# Tuning an antibody against SdhE, mutation by mutation

The target is SdhE from Rhodobacterales, an assembly factor that helps attach FAD to succinate dehydrogenase.

Target sequence: MSGIPYDQLKETPGAHAGETPEHRVKRLAMRSMRRGIKEMDIILTRYADDHLEDMSADELDLYEALLGENDQDLYQWVSGQQDAPEALSELISRIANHMQSR

Starting antibody Fv: VH: QVQLQESGPGLVKPSETLSLTCTVSGYTIRSGDTWGWIRQPPGKGLEWIGSIFSSRIIDYNPSLKTRVTISVDTSKNQFSLKLSSVTAADTAVYYCARGEYLLSGVYLKLTPFFDIWGQGTMVTVSS VL: QSALTQPPSASGSPGQSVTISCTGTSSVDISGLSVSWYQQHPGKAPKLMIYEVSIRPSGVPDRFSGSKSGNTASLTVSGLQAEDEADYYCSSSVNSSYVVFGGGTKLTVL

Structure prediction before any mutation:
């Protein structure tokens, strides 16, 4: 983790009060498959279905921060049409690689 | 190798529901897969009916949306089409197909292409 | 009506090259979009020949090639052979949501 400054993110990550790890994973899975554009529905559903249950708490925090971003921006980053923010760059690369190698 | 085969009645009466099943063999349907239905009236071109992604997210051709249901039965490794209130205009060969995507970074949209097709089944709507 | 325009027919003699066009209409601008091409022999299912404008699936001969310039995609069949006689359809998307096909081109080998 590259020491992400949270003030660059639209959403502060973290478990909600009283939320179990299992409930957090389910909540993030649902957010992954209900996006504002079809491209991100497909991309994030494929990634979450294969990786979400194996993420550490720190990885879930980063993934949750990514889910808070605008879907048009996310697609431009994942597709490589624009550079991702430094905070999300490595995760965006993993998501993009998953689409190609799935 | 993956194979798709359509099945269902070849004759359907007007106003009834057309019901087709596509059986997938040589591959187990999984999350993240896209499955489509395409039809072709006699002597006419191809018309996309709809697609289902990850067994739950469905897009329909807007001209058919109010009459179409697509679903997946993972226990039978099948996906299905129902088209209600049929008329003679629904007479066509119906194909099932597997959709796939390539995230190339070159294009504005993620457009599916259909890499595997069933043989097609003729459905006639007649009294 | 089709959102993609193709000529209804094309022809060539064995060994020649033929190019089939696919042009976006007022409802679909394909200049920034992926395009695929399908071959269909009479009584048979369509077969994917080109996807992502120019990529051939495994098993498709290299005499089939694809390109796009602005709002027009092209399928070129070089070294034309009798078995290339078929219908050809282009395909892309509308509003990110649904797939459209061109009206089809009947290719005749003379």
């Amino acid at each position: 983790m590259s020491g992400i400054p949270y003030d660059q993110l639209k959403e502060t990550p973290g478990a909600h009060a009283g939320e179990t790890p299992e409930h957090r994973v389910k909540r993030l899975a649902m957010r992954s498959m209900r996006r504002g554009i079809k491209e991100m529905d497909i991309i994030l559903t494929r990634y979450a279905d294969d990786h979400l249950e194996d993420m550490s708490a720190d990885e879930l925090d980063l993934y949750e921060a990514l889910l808070g971003e605008n879907d048009q921006d996310l697609y431009q980053w994942v597709s490589g049409q624009q550079d991702a923010p430094e905070a999300l760059s490595e995760l965006i690369s993993r998501i993009a690689n998953h689409m190609q190698s799935r | 190798q993956v194979q798709l085969q359509e099945s269902g009645p070849g004759l359907v009466k007007p106003s009834e529901t057309l019901s087709l099943t596509c059986t997938v063999s040589g591959y187990t349907i999984r999350s993240g897969d896209t499955w489509g239905w395409i039809r072709q009236p006699p002597g006419k071109g191809l018309e996309w009916i709809g697609s289902i992604f990850s067994s739950r997210i469905i897009d329909y051709n807007p001209s058919l949306k109010t009459r179409v249901t697509i679903s997946v039965d993972t226990s039978k490794n099948q996906f299905s089409l129902k088209l209600s209130s049929v008329t003679a205009a629904d007479t066509a060969v119906y194909y099932c197909a597997r959709g796939e995507y390539l995230l190339s970074g070159v294009y504005l949209k993620l457009t599916p292409f259909f890499d595997i097709w069933g043989q097609g089944t003729m459905v006639t709507v007649s009294s | 009506q089709s959102a993609l325009t193709q000529p209804p027919s094309a022809s060539g003699s064995p060994g020649q090259s033929v190019t089939i066009s696919c042009t976006g209409t007022s409802s679909v601008d394909i200049s920034g979009l992926s395009v695929s091409w399908y071959q269909q022999h009479p009584g048979k299912a369509p077969k994917l020949m080109i996807y992502e404008v120019s990529i051939r699936p495994s098993g498709v001969p290299d005499r089939f090639s694809g390109s796009k310039s602005g709002n027009t995609a092209s399928l070129t069949v070089s070294g034309l052979q009798a078995e290339d006689e078929a219908d050809y359809y282009c395909s892309s998307s509308v509003n990110s949501s649904y797939v459209v096909f061109g009206g089809g081109t009947k290719l005749t080998v003379l």

The site spans SdhE's helical stretch from K38 to D50, the nearby M33, a patch around S79 and the tail ending at R102.

All structures and binding outcomes here are computed, not measured. Numbering is sequential along each chain. Antibody residues are marked heavy-chain or light-chain, and unmarked residues belong to SdhE. Each step mutates the parent sequence, the best design so far.

## Step 1: heavy-chain F53→I/G105→T

Heavy-chain F53 rests against D41, I42 and T45, while heavy-chain G105 grazes S79 and Q81. How do two branched replacements fare?

Result: Predicted binding is about the same, so the parent sequence stays. The isoleucine keeps only I42 and the threonine reaches Q100, possibly an even trade.

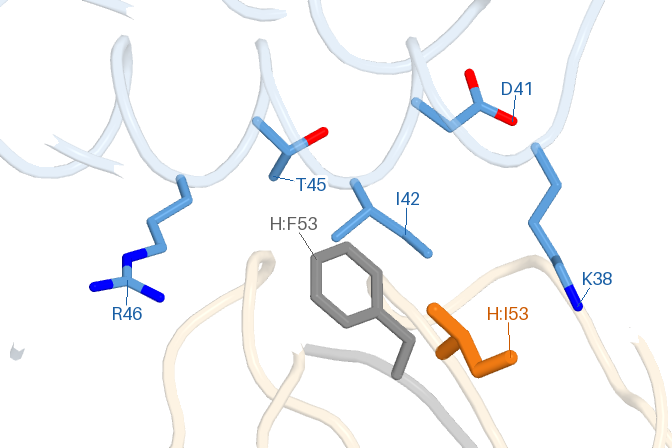
Heavy-chain F53→I, old side chain gray and new orange, with target D41, I42 and T45 in blue. Dashes in these pictures mark polar contacts in a single prediction; a bond that most other predictions lack is treated as absent in the text.

## Step 2: heavy-chain I57→H/L102→V

Heavy-chain I57 only brushes M33, as heavy-chain L102 does Q100. What happens when these marginal contacts change?

Result: The variant is expected to be a stronger binder and becomes the parent sequence. The histidine meets K38 and hydrogen-bonds to D41, while the valine skims M99. A polar ring plausibly suits this charged patch, though neither mutation is tested alone.

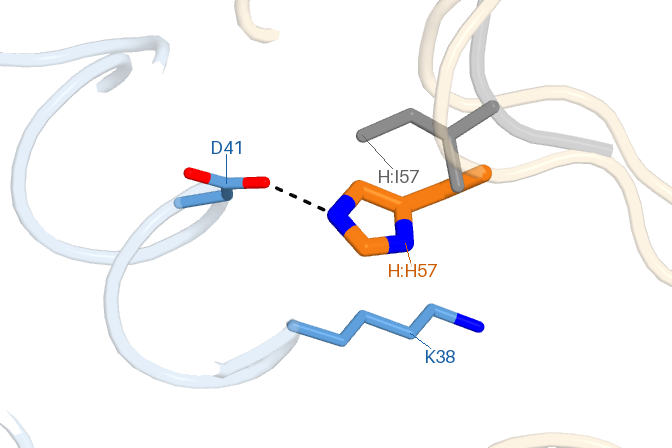
Heavy-chain I57→H with target K38 and D41, the old binder overlaid on the new pose.

## Step 3: heavy-chain L110→K

Heavy-chain L110 nestles against E39, I42 and I43. Does lysine suit this partly acidic, partly greasy spot?

Result: A much weaker binder is expected. Lysine loses both isoleucines and hardly reaches E39, suggesting that hydrophobic packing matters more here than a possible charge pair.

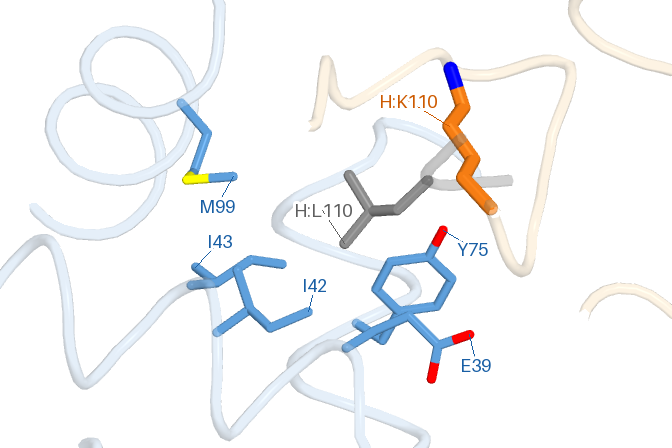
Heavy-chain L110→K with target E39, I42 and I43.

## Step 4: heavy-chain H57→W/E100→Q/L108→E, light-chain S97→M

Heavy-chain H57 contacts K38 and D41, heavy-chain E100 forms salt bridges with R46 and R102, and heavy-chain L108 meets Y75 and Q81. Light-chain S97 grazes K38. What follows from replacing all four?

Result: This is expected to be a weaker binder. The pose changes, putting the tryptophan against V25, K26, A29 and E53. Lost polar pairings may contribute, but no single mutation can be blamed.

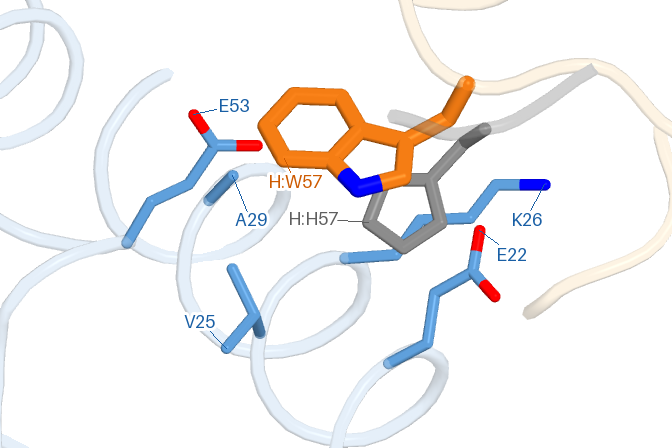
Heavy-chain H57→W with target V25, K26, A29 and E53, the old binder overlaid on the new pose.

## Step 5: heavy-chain S31→R/Y101→F

Heavy-chain S31 hydrogen-bonds to D49. Heavy-chain Y101 leans on I42, its backbone bonding to R46. What do an added charge and a plainer ring do?

Result: Expected binding is essentially unchanged, and the pair is not kept. The arginine gains M33 and a salt bridge to D49, perhaps offset by heavy-chain F53 releasing D41 and T45.

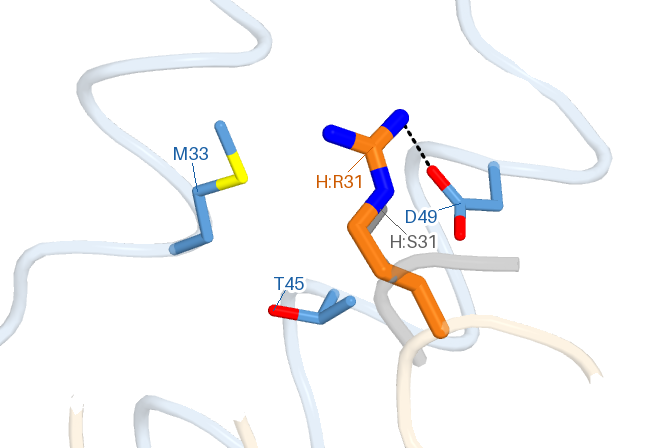
Heavy-chain S31→R with target M33, T45 and D49.

## Step 6: heavy-chain G105→D, light-chain S96→Y

Heavy-chain G105 skims S79, and light-chain S96 hydrogen-bonds to E39. How do larger residues fit?

Result: They are expected to make a weaker binder. The aspartate contacts S79 and G80, but the tyrosine only brushes K38. Losing the E39 hydrogen bond is one plausible cost.

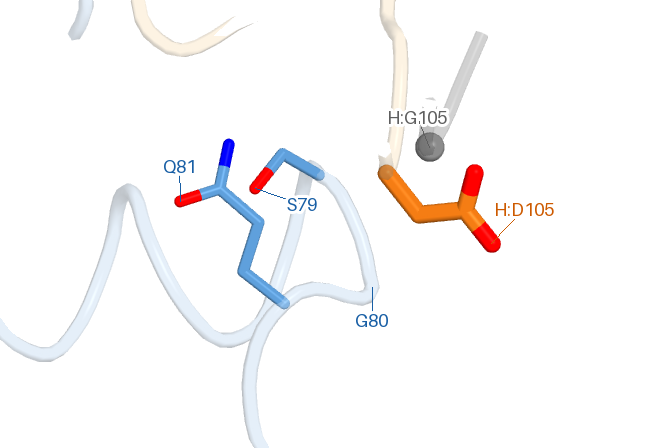
Heavy-chain G105→D with target S79, G80 and Q81, the old binder overlaid on the new pose.

## Step 7: heavy-chain R30→Y/R56→G/D59→N/G105→L

Heavy-chain R30, R56 and D59 form salt bridges with target D50, D41 and K38 respectively, while heavy-chain G105 grazes S79. What if those charges go and the glycine grows?

Result: The design is expected to be a far weaker binder. No reliable pose emerges, so new contacts cannot be read. Removing the salt bridges together is a likely cause.

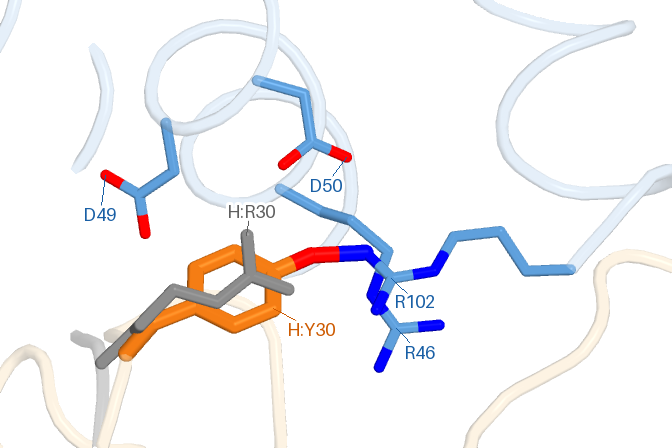
Heavy-chain R30→Y with target D49, D50 and R102.

## Step 8: heavy-chain F53→N/Y101→Q/V102→F/L108→I

Heavy-chain F53 and Y101 both cover target I42. Heavy-chain V102 skims M99, and heavy-chain L108 meets Y75 and Q81. Does it matter where the aromatic rings sit?

Result: The prediction is a weaker binder. The new phenylalanine lies along M99, Q100 and S101, but polar amides now face I42, probably a poorer match for its hydrocarbon surface.

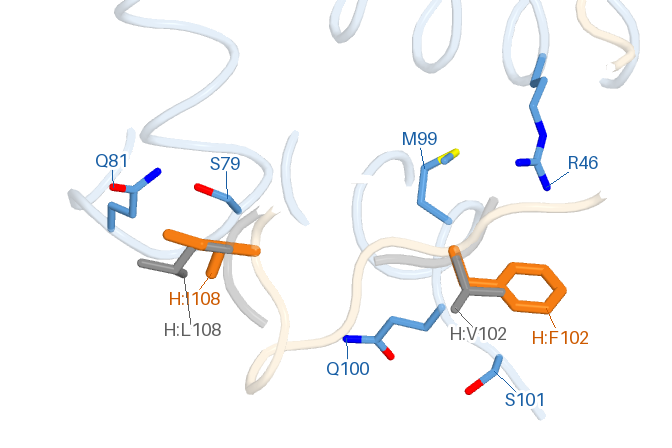
Heavy-chain V102→F/L108→I with target S79, Q81, M99, Q100 and S101.

## Step 9: heavy-chain Y101→F

Heavy-chain Y101 touches I42 and bonds to R46 through its backbone. What does deleting just its hydroxyl do?

Result: Alone, this mutation is expected to give a weaker binder. The ring keeps I42, but the backbone bond disappears and heavy-chain F53 loses D41 and T45. By inference, the arginine in step 5 compensates for this loss.

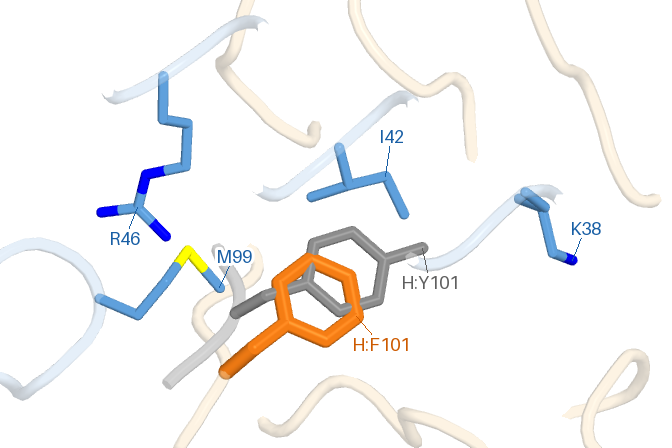
Heavy-chain Y101→F with target I42 and R46.

## Step 10: heavy-chain Y101→L, light-chain S96→L

Heavy-chain Y101 contacts I42 and R46, and light-chain S96 hydrogen-bonds to E39. Can leucine serve at both positions?

Result: Expect a weaker binder. The heavy-chain leucine keeps both contacts, while the light-chain one trades E39 for K38. That lost hydrogen bond may matter, as may heavy-chain F53 slipping off D41, I42 and T45.

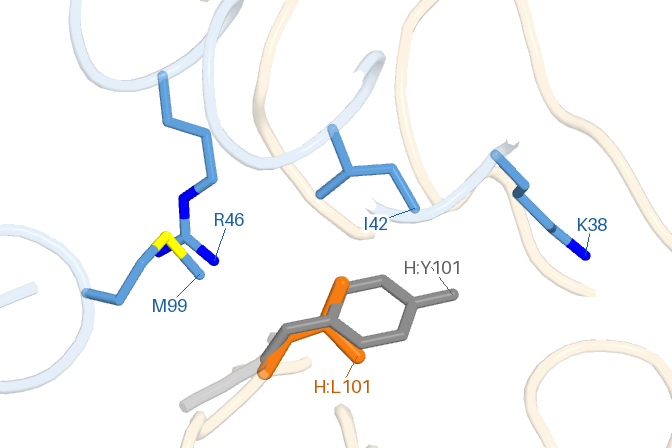
Heavy-chain Y101→L with target I42 and R46.

## Step 11: heavy-chain R56→I/L103→E

Heavy-chain R56 pairs with D41 and the backbone of R35. Heavy-chain L103 sits against V78 and S79, its backbone bonded to M99. What comes of removing one charge and adding another?

Result: This variant is expected to be a much weaker binder. It docks differently, with the glutamate bridging to target R31. Neither replacement appears suited to its original surroundings.

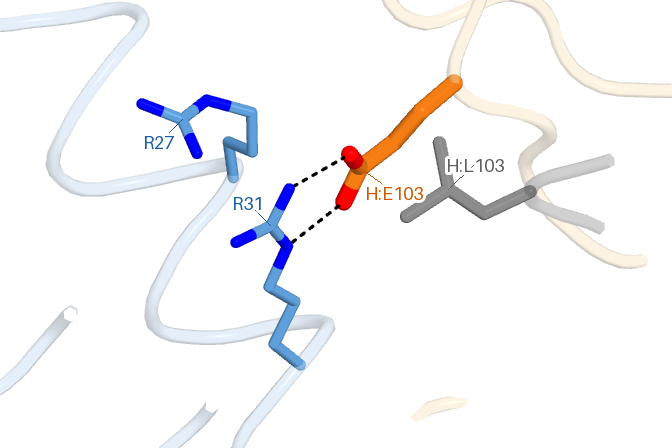
Heavy-chain L103→E with target R27 and R31, the old binder overlaid on the new pose.

## Step 12: heavy-chain S31→R/D59→E/Y101→F/G105→L

Heavy-chain S31 bonds to D49, heavy-chain D59 pairs with K38, heavy-chain Y101 meets I42 and R46, and heavy-chain G105 grazes S79. How does step 5's pair fare with two additions?

Result: The combination is expected to be a stronger binder, and all four mutations enter the parent sequence. The arginine engages M33 and D49, the phenylalanine covers I42 and R46, and the leucine reaches G80 and Q81. The glutamate finds no stable partner. Comparison with step 5 points to one or both additions.

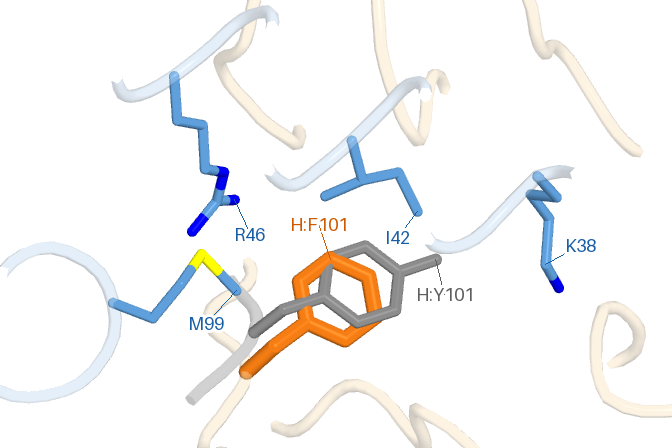
Heavy-chain Y101→F with target K38, I42, R46 and M99.

## Step 13: heavy-chain R30→S

Heavy-chain R30 holds D49 and forms a salt bridge with D50. How does a short, neutral residue compare?

Result: Serine is expected to yield a weaker binder. It scarcely reaches D49 and loses D50, suggesting that this acidic pair favors a long, positive side chain.

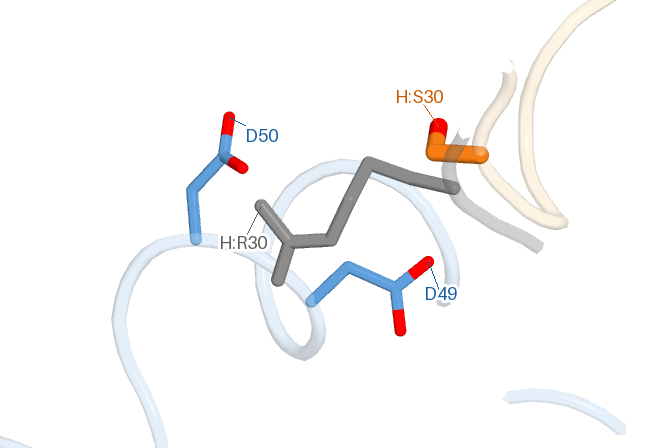
Heavy-chain R30→S with target D49 and D50.

## Step 14: heavy-chain P112→L

Heavy-chain P112, in CDR-H3, makes no lasting contact with SdhE. Does replacing it matter?

Result: The mutant is expected to be a much stronger binder and becomes the parent sequence. Leucine makes no lasting contact either, and backbone bonds are both gained and lost elsewhere, so contacts do not explain the gain. Removing proline may let the loop settle differently.

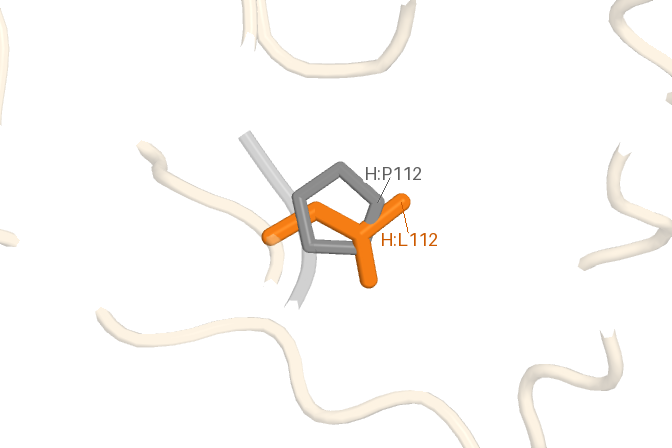
Heavy-chain P112→L, with no target residue near enough to draw.

## Step 15: heavy-chain R31→S/F101→Y/V102→L/L108→P

Heavy-chain R31 engages M33 and D49, and heavy-chain F101 meets I42 and R46. Heavy-chain V102 touches S101, while heavy-chain L108 contacts S79 and bonds to Q81 through its backbone. What do three reversions and a proline bring?

Result: A weaker binder is expected. The reverted residues all still contact SdhE, but the proline loses S79 and the Q81 bond. Its constrained backbone may contribute, as may the lost D49 salt bridge.

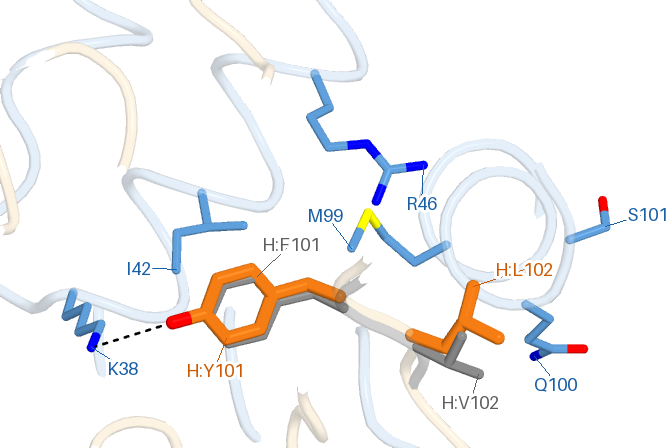
Heavy-chain F101→Y/V102→L with target K38, I42, R46, Q100 and S101.

## Step 16: heavy-chain R31→S/E100→A

Heavy-chain R31 forms a salt bridge with D49, as heavy-chain E100 does with R46 and R102. How much do these charges count?

Result: Predicted binding holds roughly level, and the parent sequence stays. The bridges vanish, though alanine still touches R102. They may contribute little here, since exposed charges also interact well with water.

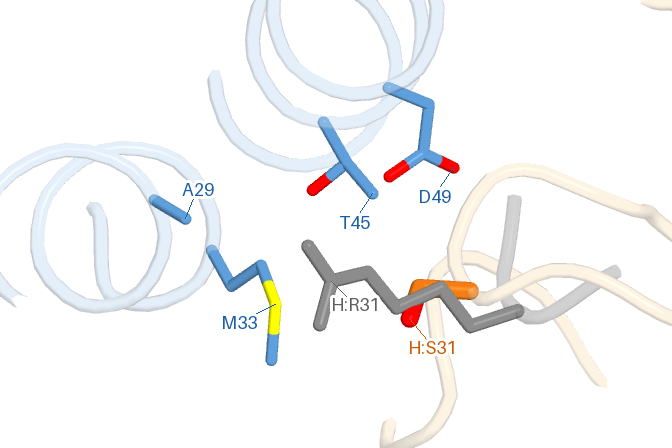
Heavy-chain R31→S with target M33, T45 and D49.

## Step 17: heavy-chain S55→A/E100→S/L103→K/L105→F

Heavy-chain L103 lies among V78, S79, A96 and M99, and heavy-chain E100 pairs with R46 and R102. Heavy-chain S55 and L105 brush target M33 and Q100 respectively. How does this set of replacements fare?

Result: It is expected to be a far weaker binder. Lysine retains only S79, and the other replacements make little or no contact. Since step 16 tolerates losing the glutamate, placing a charge in the hydrophobic patch is the likeliest cause.

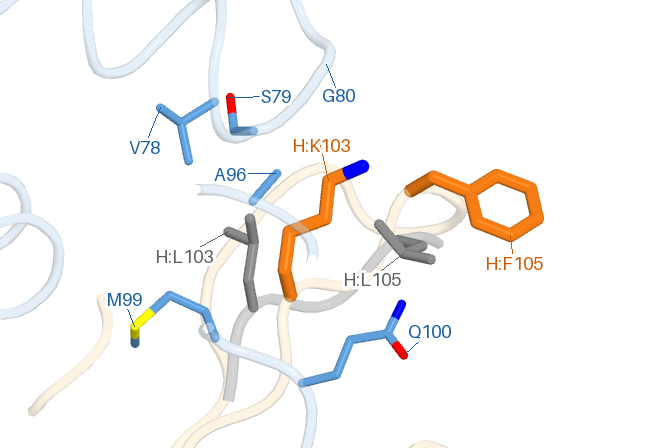
Heavy-chain L103→K/L105→F with target V78, S79, A96, M99 and Q100.

## What SdhE wants from a binder

The best design comes from step 14 and carries heavy-chain S31→R/I57→H/D59→E/Y101→F/L102→V/G105→L/P112→L. It is expected to be a much stronger binder than the starting antibody.

Final sequence: VH: QVQLQESGPGLVKPSETLSLTCTVSGYTIRRGDTWGWIRQPPGKGLEWIGSIFSSRHIEYNPSLKTRVTISVDTSKNQFSLKLSSVTAADTAVYYCARGEFVLSLVYLKLTLFFDIWGQGTMVTVSS VL: QSALTQPPSASGSPGQSVTISCTGTSSVDISGLSVSWYQQHPGKAPKLMIYEVSIRPSGVPDRFSGSKSGNTASLTVSGLQAEDEADYYCSSSVNSSYVVFGGGTKLTVL

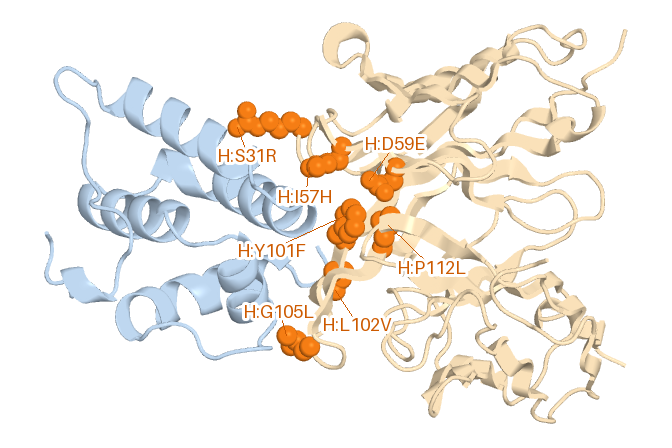
The final complex, with SdhE pale blue, the antibody pale orange and mutated side chains as orange spheres.

The predictions favor a hydrophobic core: heavy-chain L110 against I42 and I43, heavy-chain L103 among V78, A96 and M99, and probably aromatic rings at heavy-chain positions 53 and 101 over I42. Away from the contact surface, they strongly prefer leucine to proline at heavy-chain position 112.

Around that core, they favor matched polar partners. Heavy-chain R30 beside D50 has direct support. Heavy-chain R56 and H57 facing target D41, and light-chain S96 facing E39, are supported only by combined mutations. The salt bridges from heavy-chain positions 31 and 100 look more dispensable.

The predictions argue against charging either core leucine, stripping the charges at heavy-chain positions 30, 56 and 59 together, or placing a bulky residue at light-chain position 96.